Engineer: The starting design is a 93-residue minibinder with this sequence: MERILRALRKRLGDLPVSATPEAITVLKGKRRIVIRRAPVEVNGRTHGNLLAEVFPVDAPRTPSVIPLPAVYFSDEWPRRDIVSGIVRTVRRQ

Its target is a DUF4258 domain-containing protein from an Actinomycetota bacterium: MPPRPLLFTNHALQRMNERGVTPEDVVSAMRRPAGDPRPGSAGNHVVVGYASGGRLLRVVFASDGESVVTVIWVSS

This is the structural model for those sequences.
Amino acid sequence: MPPRPLLFTNHALQRMNERGVTPEDVVSAMRRPAGDPRPGSAGNHVVVGYASGGRLLRVVFASDGESVVTVIWVSS
Amino acid sequence: MERILRALRKRLGDLPVSATPEAITVLKGKRRIVIRRAPVEVNGRTHGNLLAEVFPVDAPRTPSVIPLPAVYFSDEWPRRDIVSGIVRTVRRQ
Repeated sequence: MPPRPLLFTNHALQRMNERGVTPEDVVSAMRRPAGDPRPGSAGNHVVVGYASGGRLLRVVFASDGESVVTVIWVSS
Repeated sequence: MERILRALRKRLGDLPVSATPEAITVLKGKRRIVIRRAPVEVNGRTHGNLLAEVFPVDAPRTPSVIPLPAVYFSDEWPRRDIVSGIVRTVRRQ
């Protein structure tokens, strides 16, 4: 993890609220990755990891590596 | 949280800073910044991290209110870096 704080924009927080994702879930997923980070198509990068309850969460970061853009529960 | 509160009062002495057992609140202009613990458990180990949530000062104090932004700080950082990050978040408002 870089030493910079993790920023959640209002947009990201709205998506998190709609999907039942907490900031703690995002941090858990980043600390428990399910594979290597992958680049996104728009300069974003994607981390998939295990949220607090053990569910798999996809976290999309802005190109700055500091801002959460969106979150999606991973369906199997 | 007491050491962080003390440091914030020193660094933000010109702003109202209050505290409860659950949170530190800073008022800056039309914003209310609430700093609370946001612990995460990873592999049986609890990390007592901090979350700074920014609200309009007049927003209802209910869980349904979504922060304008929120900033998450790792408890693994030196306290000075956590405090500086919070100060920067407040002053950006």

How does the binder sit?

Analyst: All structures and binding outcomes here are computed predictions, not measurements. A binder strand runs alongside the target, with Leu68, Ala70 and Tyr72 making backbone hydrogen bonds to target Asn10, Phe8 and Leu6, respectively. Binder Ile66 and Pro67 cover target Leu13, while binder Phe73 and Trp77 rest against target Pro5. Binder Arg36 forms a salt bridge with target Glu24, and binder Val42, His47 and Glu76 gather around target Arg31.

Engineer: Taking the binder changes in turn, what does tyrosine 72 to aspartate do?

Analyst: It is strongly disfavored by the calculation. Besides pairing backbones, the tyrosine lies against target Pro23 and Val27, whereas the variant cannot be placed reliably. A short, charged side chain probably suits this nonpolar patch poorly. The starting design remains the incumbent.

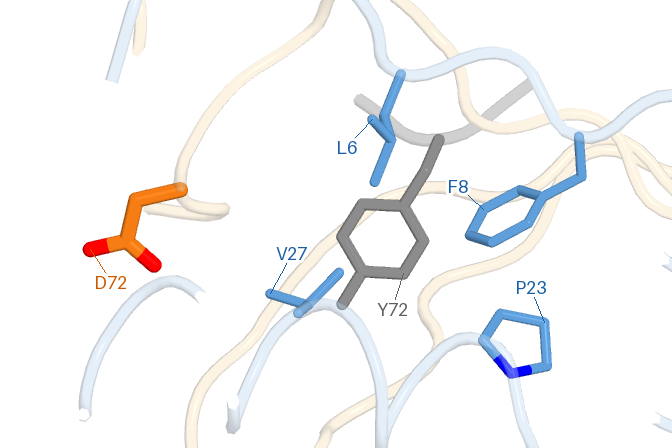
Tyrosine 72 to aspartate, overlaid on the earlier pose, with the old side chain gray, the new one orange, and target Leu6, Phe8, Pro23 and Val27 blue. Here and below, any dashes link polar atoms that lie close in one sampled model; the text counts only contacts that most of the models share.

Engineer: What about asparagine 49 to aspartate, valine 65 to alanine and proline 69 to tyrosine?

Analyst: The calculation favors this set, which becomes the incumbent. Loop position 49 goes from grazing target Arg31 to forming a salt bridge with it. On the pairing strand, Tyr69 leans on target Leu7, which the proline hardly reaches, and removing proline may also regularize the strand. Position 65 makes no lasting contact either way. The new contacts plausibly help, but no change is isolated.

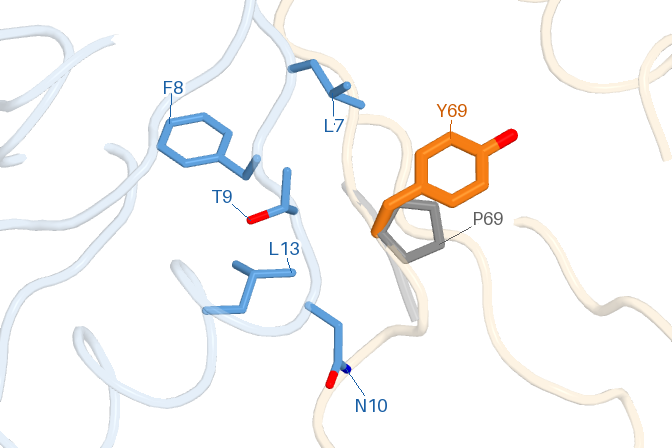
Proline 69 to tyrosine, beside target Leu7, Phe8, Thr9, Asn10 and Leu13.

Engineer: And tryptophan 77 to leucine?

Analyst: That is favored too, and carried forward. From its loop, the tryptophan spans target Pro3, Arg4 and Pro5 and hydrogen-bonds to the Pro3 backbone. Leucine keeps only the packing against Pro3, so the contacts do not explain the gain.

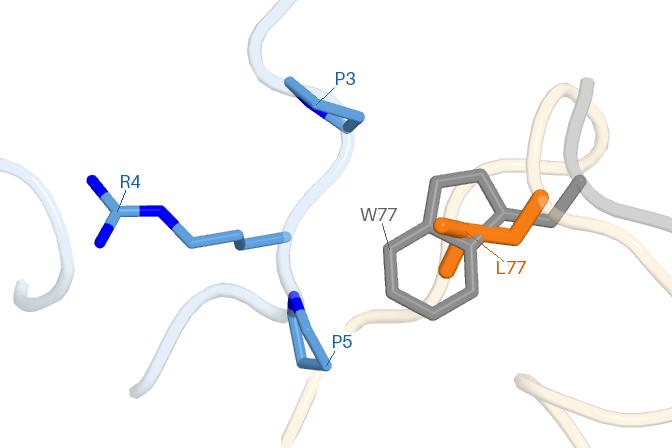
Tryptophan 77 to leucine, with target Pro3, Arg4 and Pro5.

Engineer: How do isoleucine 66 to threonine, alanine 70 to glycine and leucine 77 to phenylalanine fare?

Analyst: They are heavily disfavored, although the contacts largely survive. Loop residue 66 still meets target Leu13 and Gln14 and now hydrogen-bonds to target Asn17. Gly70 keeps the backbone bond to target Phe8, and Phe77 stays on target Pro3. Glycine may loosen the strand, and threonine offers less nonpolar surface, but the cause is uncertain.

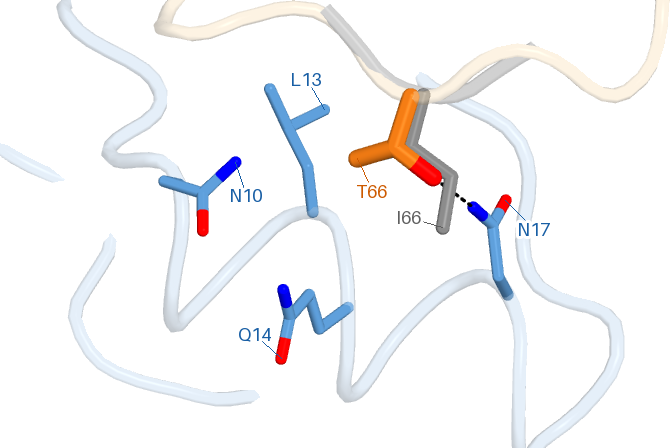
Isoleucine 66 to threonine, near target Asn10, Leu13, Gln14 and Asn17.

Engineer: What happens with arginine 36 to glutamate, alanine 38 to tyrosine and proline 67 to methionine?

Analyst: The calculation strongly disfavors them and gives no dependable binding arrangement. In the incumbent, Arg36 and Ala38 meet target Glu24, while Pro67 touches target Leu13 and bonds through its backbone to target Asn10. Replacing a salt bridge with like charges is a plausible cause, though either loop change could contribute.

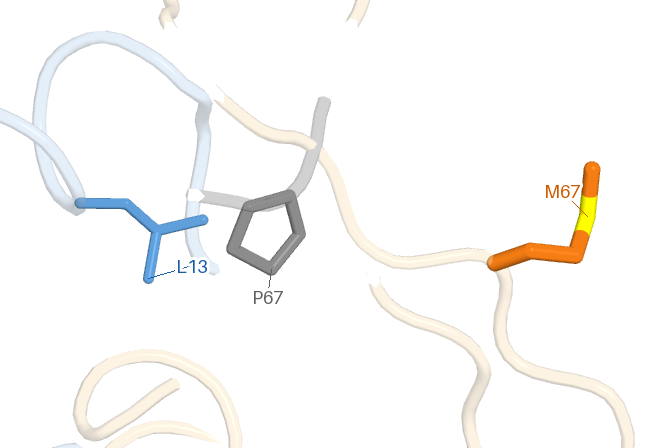
Proline 67 to methionine, superimposed on the earlier pose, with target Leu13.

Engineer: What of aspartate 75 to glutamate?

Analyst: The calculation has no real preference, so the incumbent stays. Loop residue Asp75 forms a salt bridge with target Arg31 that the longer glutamate does not maintain. That bridge seems dispensable, perhaps because other binder residues also engage the arginine.

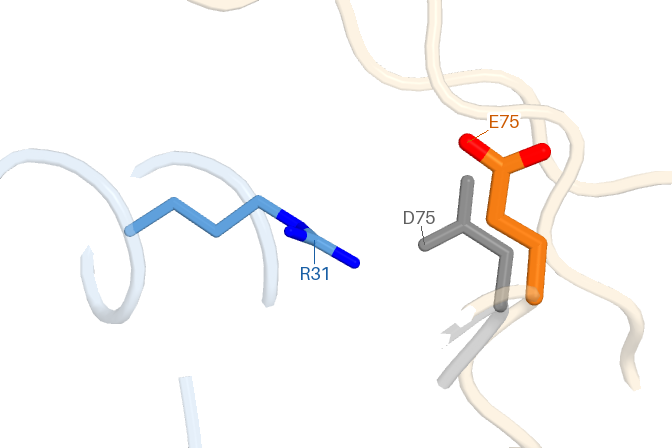
Aspartate 75 to glutamate, with target Arg31.

Engineer: And serine 84 to aspartate?

Analyst: It comes out about level and is not kept. Neither side chain at this helix position has a lasting contact with the target.

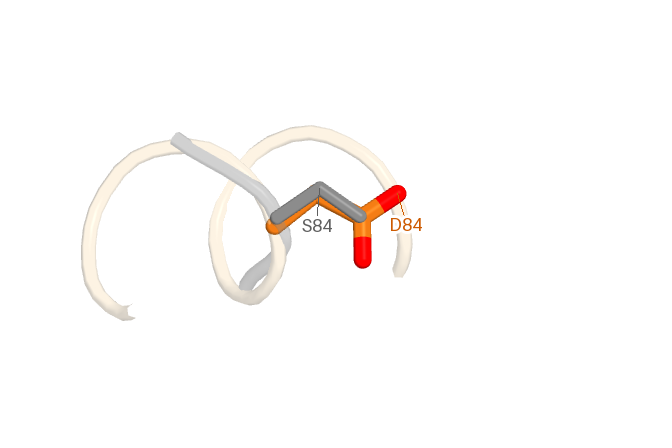
Serine 84 to aspartate, with no target residue near enough to draw.

Engineer: How about histidine 47 to aspartate, tyrosine 72 to leucine and aspartate 75 to lysine?

Analyst: This trial is disfavored by the calculation. Strand position 47 loses its hydrogen bond and packing with target Arg31, binder Val42 also lets go, and Lys75 brings a positive charge near that arginine. Leu72 retains target Leu6, Phe8 and Val27 but lacks the tyrosine's reach to target Met1 and Arg31. Disruption around the arginine is the likely cost.

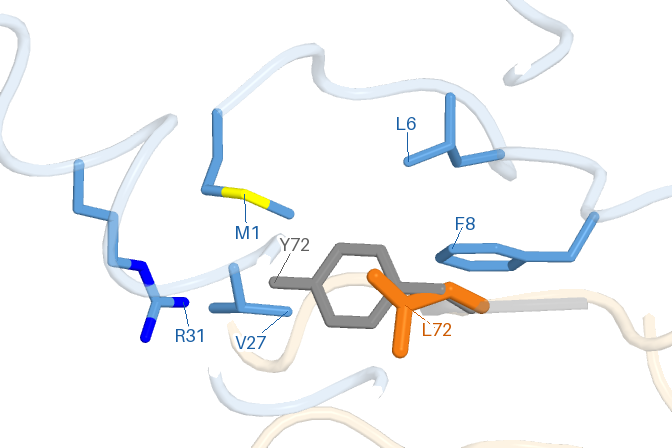
Tyrosine 72 to leucine, among target Met1, Leu6, Phe8, Val27 and Arg31.

Engineer: What comes of glutamate 41 to aspartate with histidine 47 to methionine?

Analyst: The pair is disfavored. Strand residue Glu41 only brushes target Arg32, so aspartate has little contact to lose. Methionine gives up the histidine's hold on target Arg31, and binder Val42 again leaves that arginine. This points toward position 47 without isolating it.

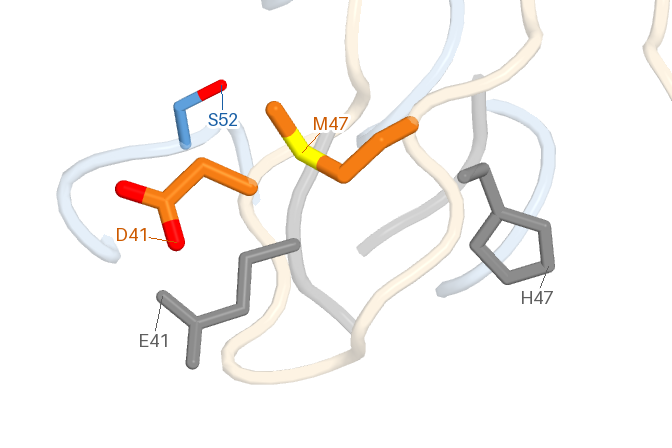
Histidine 47 to methionine and glutamate 41 to aspartate, with the old binder overlaid on the new pose and target Ser52 drawn.

Engineer: And aspartate 49 to glutamine with tyrosine 69 to methionine?

Analyst: The calculation disfavors them. Neutral glutamine drops the salt bridge to target Arg31. Met69 still reaches target Leu7, but packing disappears between binder Leu51 and target Phe8, and between binder Tyr72 and target Leu6. Either the missing charge or the looser fit could matter.

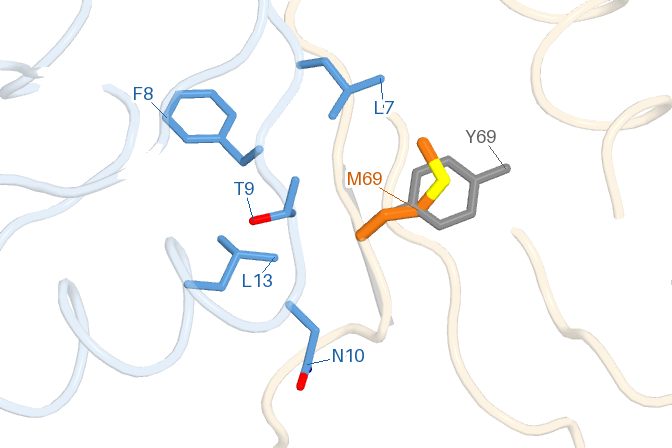
Tyrosine 69 to methionine, beside target Leu7, Phe8, Thr9, Asn10 and Leu13.

Engineer: What do leucine 68 to glycine and alanine 70 to phenylalanine do?

Analyst: They are disfavored by a wide margin. The new ring reaches target Phe8, Leu13, Met16 and Pro23, but the backbone bonds from these positions to target Asn10 and Phe8 vanish. The ring may wedge the chains apart while glycine slackens the strand, and the added packing apparently cannot compensate.

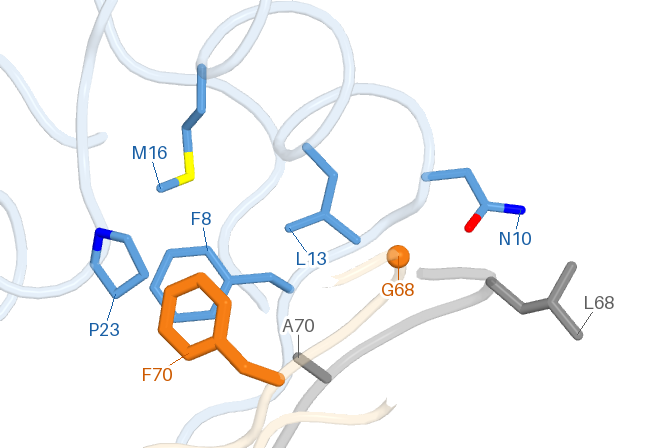
Alanine 70 to phenylalanine and leucine 68 to glycine, with target Phe8, Asn10, Leu13, Met16 and Pro23.

Engineer: How does the trial with alanine 38 to tyrosine, proline 39 to tyrosine and histidine 47 to glutamate go?

Analyst: It is strongly disfavored by the calculation. Glu47 forms a salt bridge with target Arg31, but loop residue 38 shifts from target Glu24 to Pro23, while position 39 still only skims Glu24. Binder Arg36 loses its salt bridge, and binder Val40 leaves target Val27 and Ser28. The bulkier loop probably displaces its neighbors.

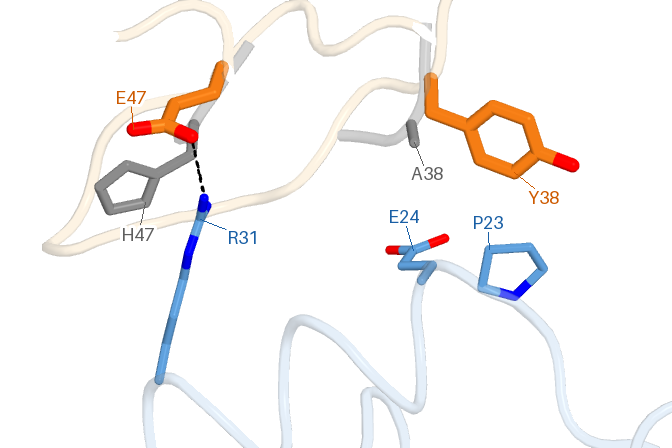
Alanine 38 to tyrosine and histidine 47 to glutamate, with target Pro23, Glu24 and Arg31.

Engineer: What about arginine 6 to alanine, proline 63 to glycine and leucine 77 to glycine?

Analyst: That combination is disfavored. Binder positions 6, in a helix, and 63, in a loop, have no persistent target contact before or after. Gly77 gives up target Pro3, which may explain the decline, although greater loop flexibility could too.

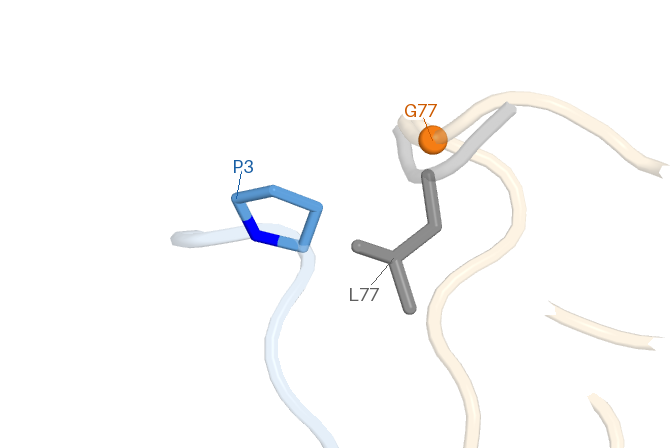
Leucine 77 to glycine, with target Pro3.

Engineer: And arginine 9 to lysine?

Analyst: It is neither favored nor disfavored, and the incumbent stands. The change preserves the charge at a helix position where neither residue steadily engages the target.

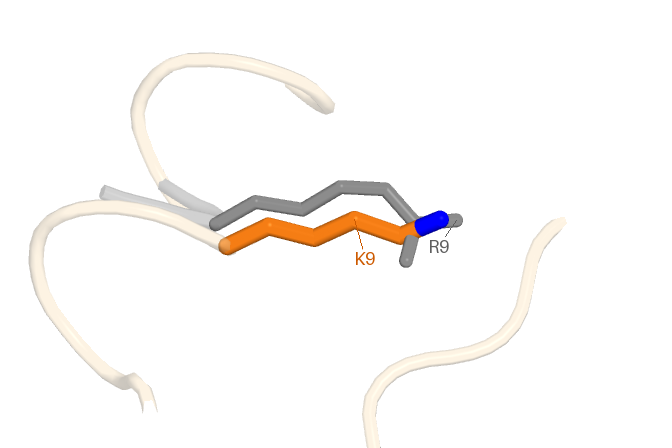
Arginine 9 to lysine, with no target residue close enough to show.

Engineer: What follows from arginine 37 to threonine, leucine 68 to isoleucine and aspartate 75 to methionine?

Analyst: The calculation disfavors the set. Strand position 37 stays at the fringe of target Glu24, and Ile68 preserves the backbone bond to target Asn10. Target Arg31 loses both the bridge from position 75 and its contact with binder His47. Since glutamate at 75 sheds that bridge without penalty, the histidine contact may matter more.

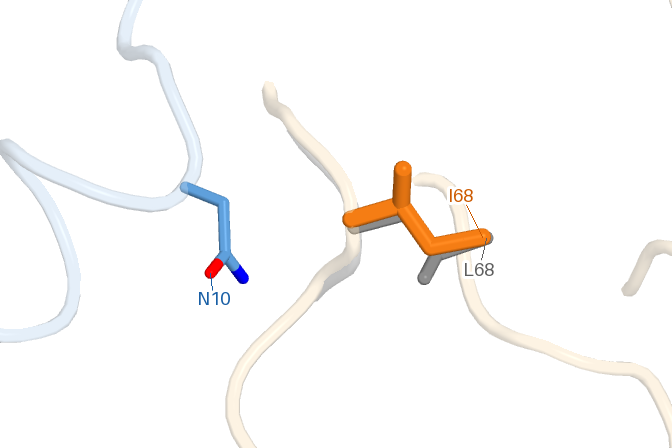
Leucine 68 to isoleucine, with target Asn10.

Engineer: How about aspartate 49 to asparagine, tyrosine 69 to phenylalanine and phenylalanine 73 to glycine?

Analyst: Together they are heavily disfavored. Phe69 stays against target Leu7, but Asn49 forfeits the bridge to target Arg31, and Gly73 scarcely reaches target Pro5, where the ring had rested. Binder Leu51 and Tyr72 also lose some packing. The lost charge and a more flexible strand are the likelier causes.

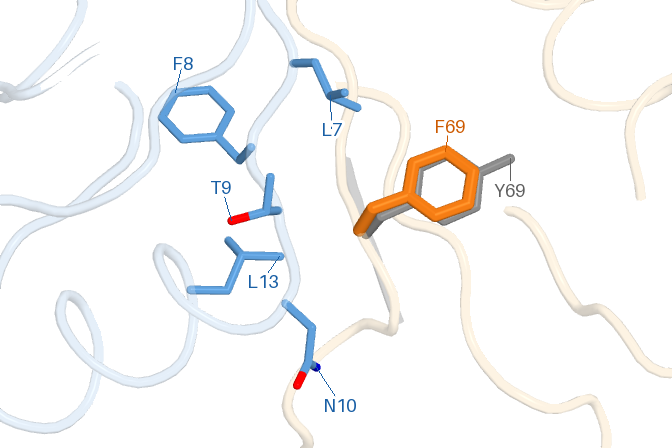
Tyrosine 69 to phenylalanine, beside target Leu7, Phe8, Thr9, Asn10 and Leu13.

Engineer: And tyrosine 69 to phenylalanine with tyrosine 72 to leucine?

Analyst: This pair is favored by the calculation and becomes the incumbent. Phe69 still covers target Leu7. Leu72 gives up target Met1 and Arg31 but keeps its backbone bond and its fit against target Leu6, Phe8 and Val27, while binder Ser74 gains target Pro3. Neither hydroxyl appears necessary, though the credit cannot be divided. Each change also occurs in a disfavored trial, suggesting that its companions there carry the cost.

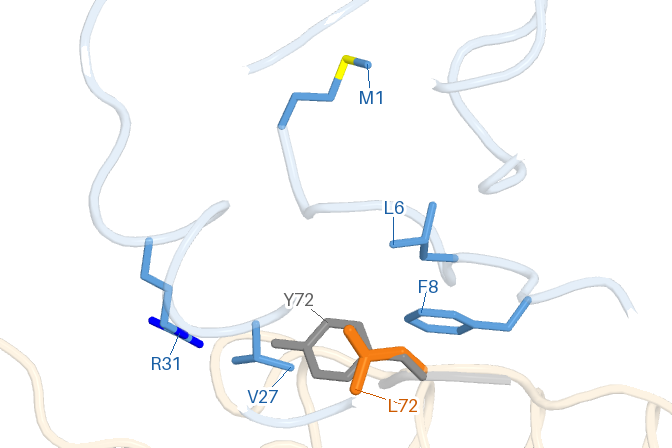
Tyrosine 72 to leucine, with target Met1, Leu6, Phe8, Val27 and Arg31.

Engineer: Which design is best overall?

Analyst: This incumbent, which the calculation strongly favors over the start. It carries Asp49, Ala65, Phe69, Leu72 and Leu77: MERILRALRKRLGDLPVSATPEAITVLKGKRRIVIRRAPVEVNGRTHGDLLAEVFPVDAPRTPSAIPLFAVLFSDELPRRDIVSGIVRTVRRQ

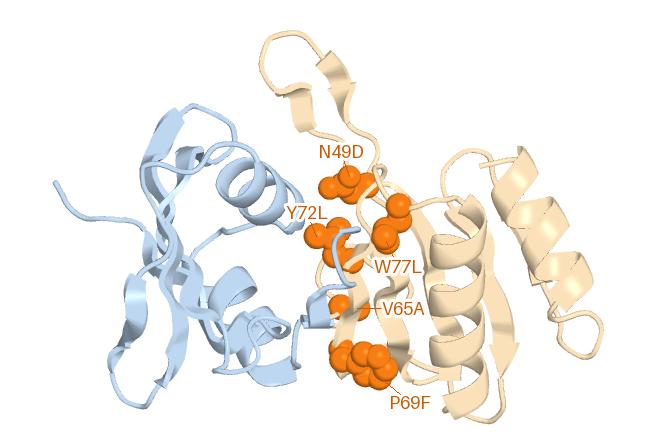
The final complex, with the target pale blue, the binder pale orange and side chains that differ from the start as orange spheres.

Engineer: So what does this target want from a binder?

Analyst: The predictions favor a strand whose positions 68, 70 and 72 pair with the backbone of target Asn10, Phe8 and Leu6. They prefer small alanine at 70 amid nonpolar side chains: an aromatic at 69 for target Leu7, leucine at 72 for target Leu6, Phe8 and Val27, and phenylalanine at 73 for target Pro5. In the flanking loops, Ile66 and Pro67 cover target Leu13, and leucine at 77 suits target Pro3 better than tryptophan.

On the charged surface, favored designs keep binder Arg36 and a compact Ala38 at target Glu24, and binder His47 and Asp49 at target Arg31. The predictions argue against aspartate at 72, glycine in the pairing strand or at 77, bulky rings at 38 or 70, and like charges facing target Glu24 or Arg31. Most of these preferences are inferred from combined changes, so they are less certain than the single-change results at 72 and 77.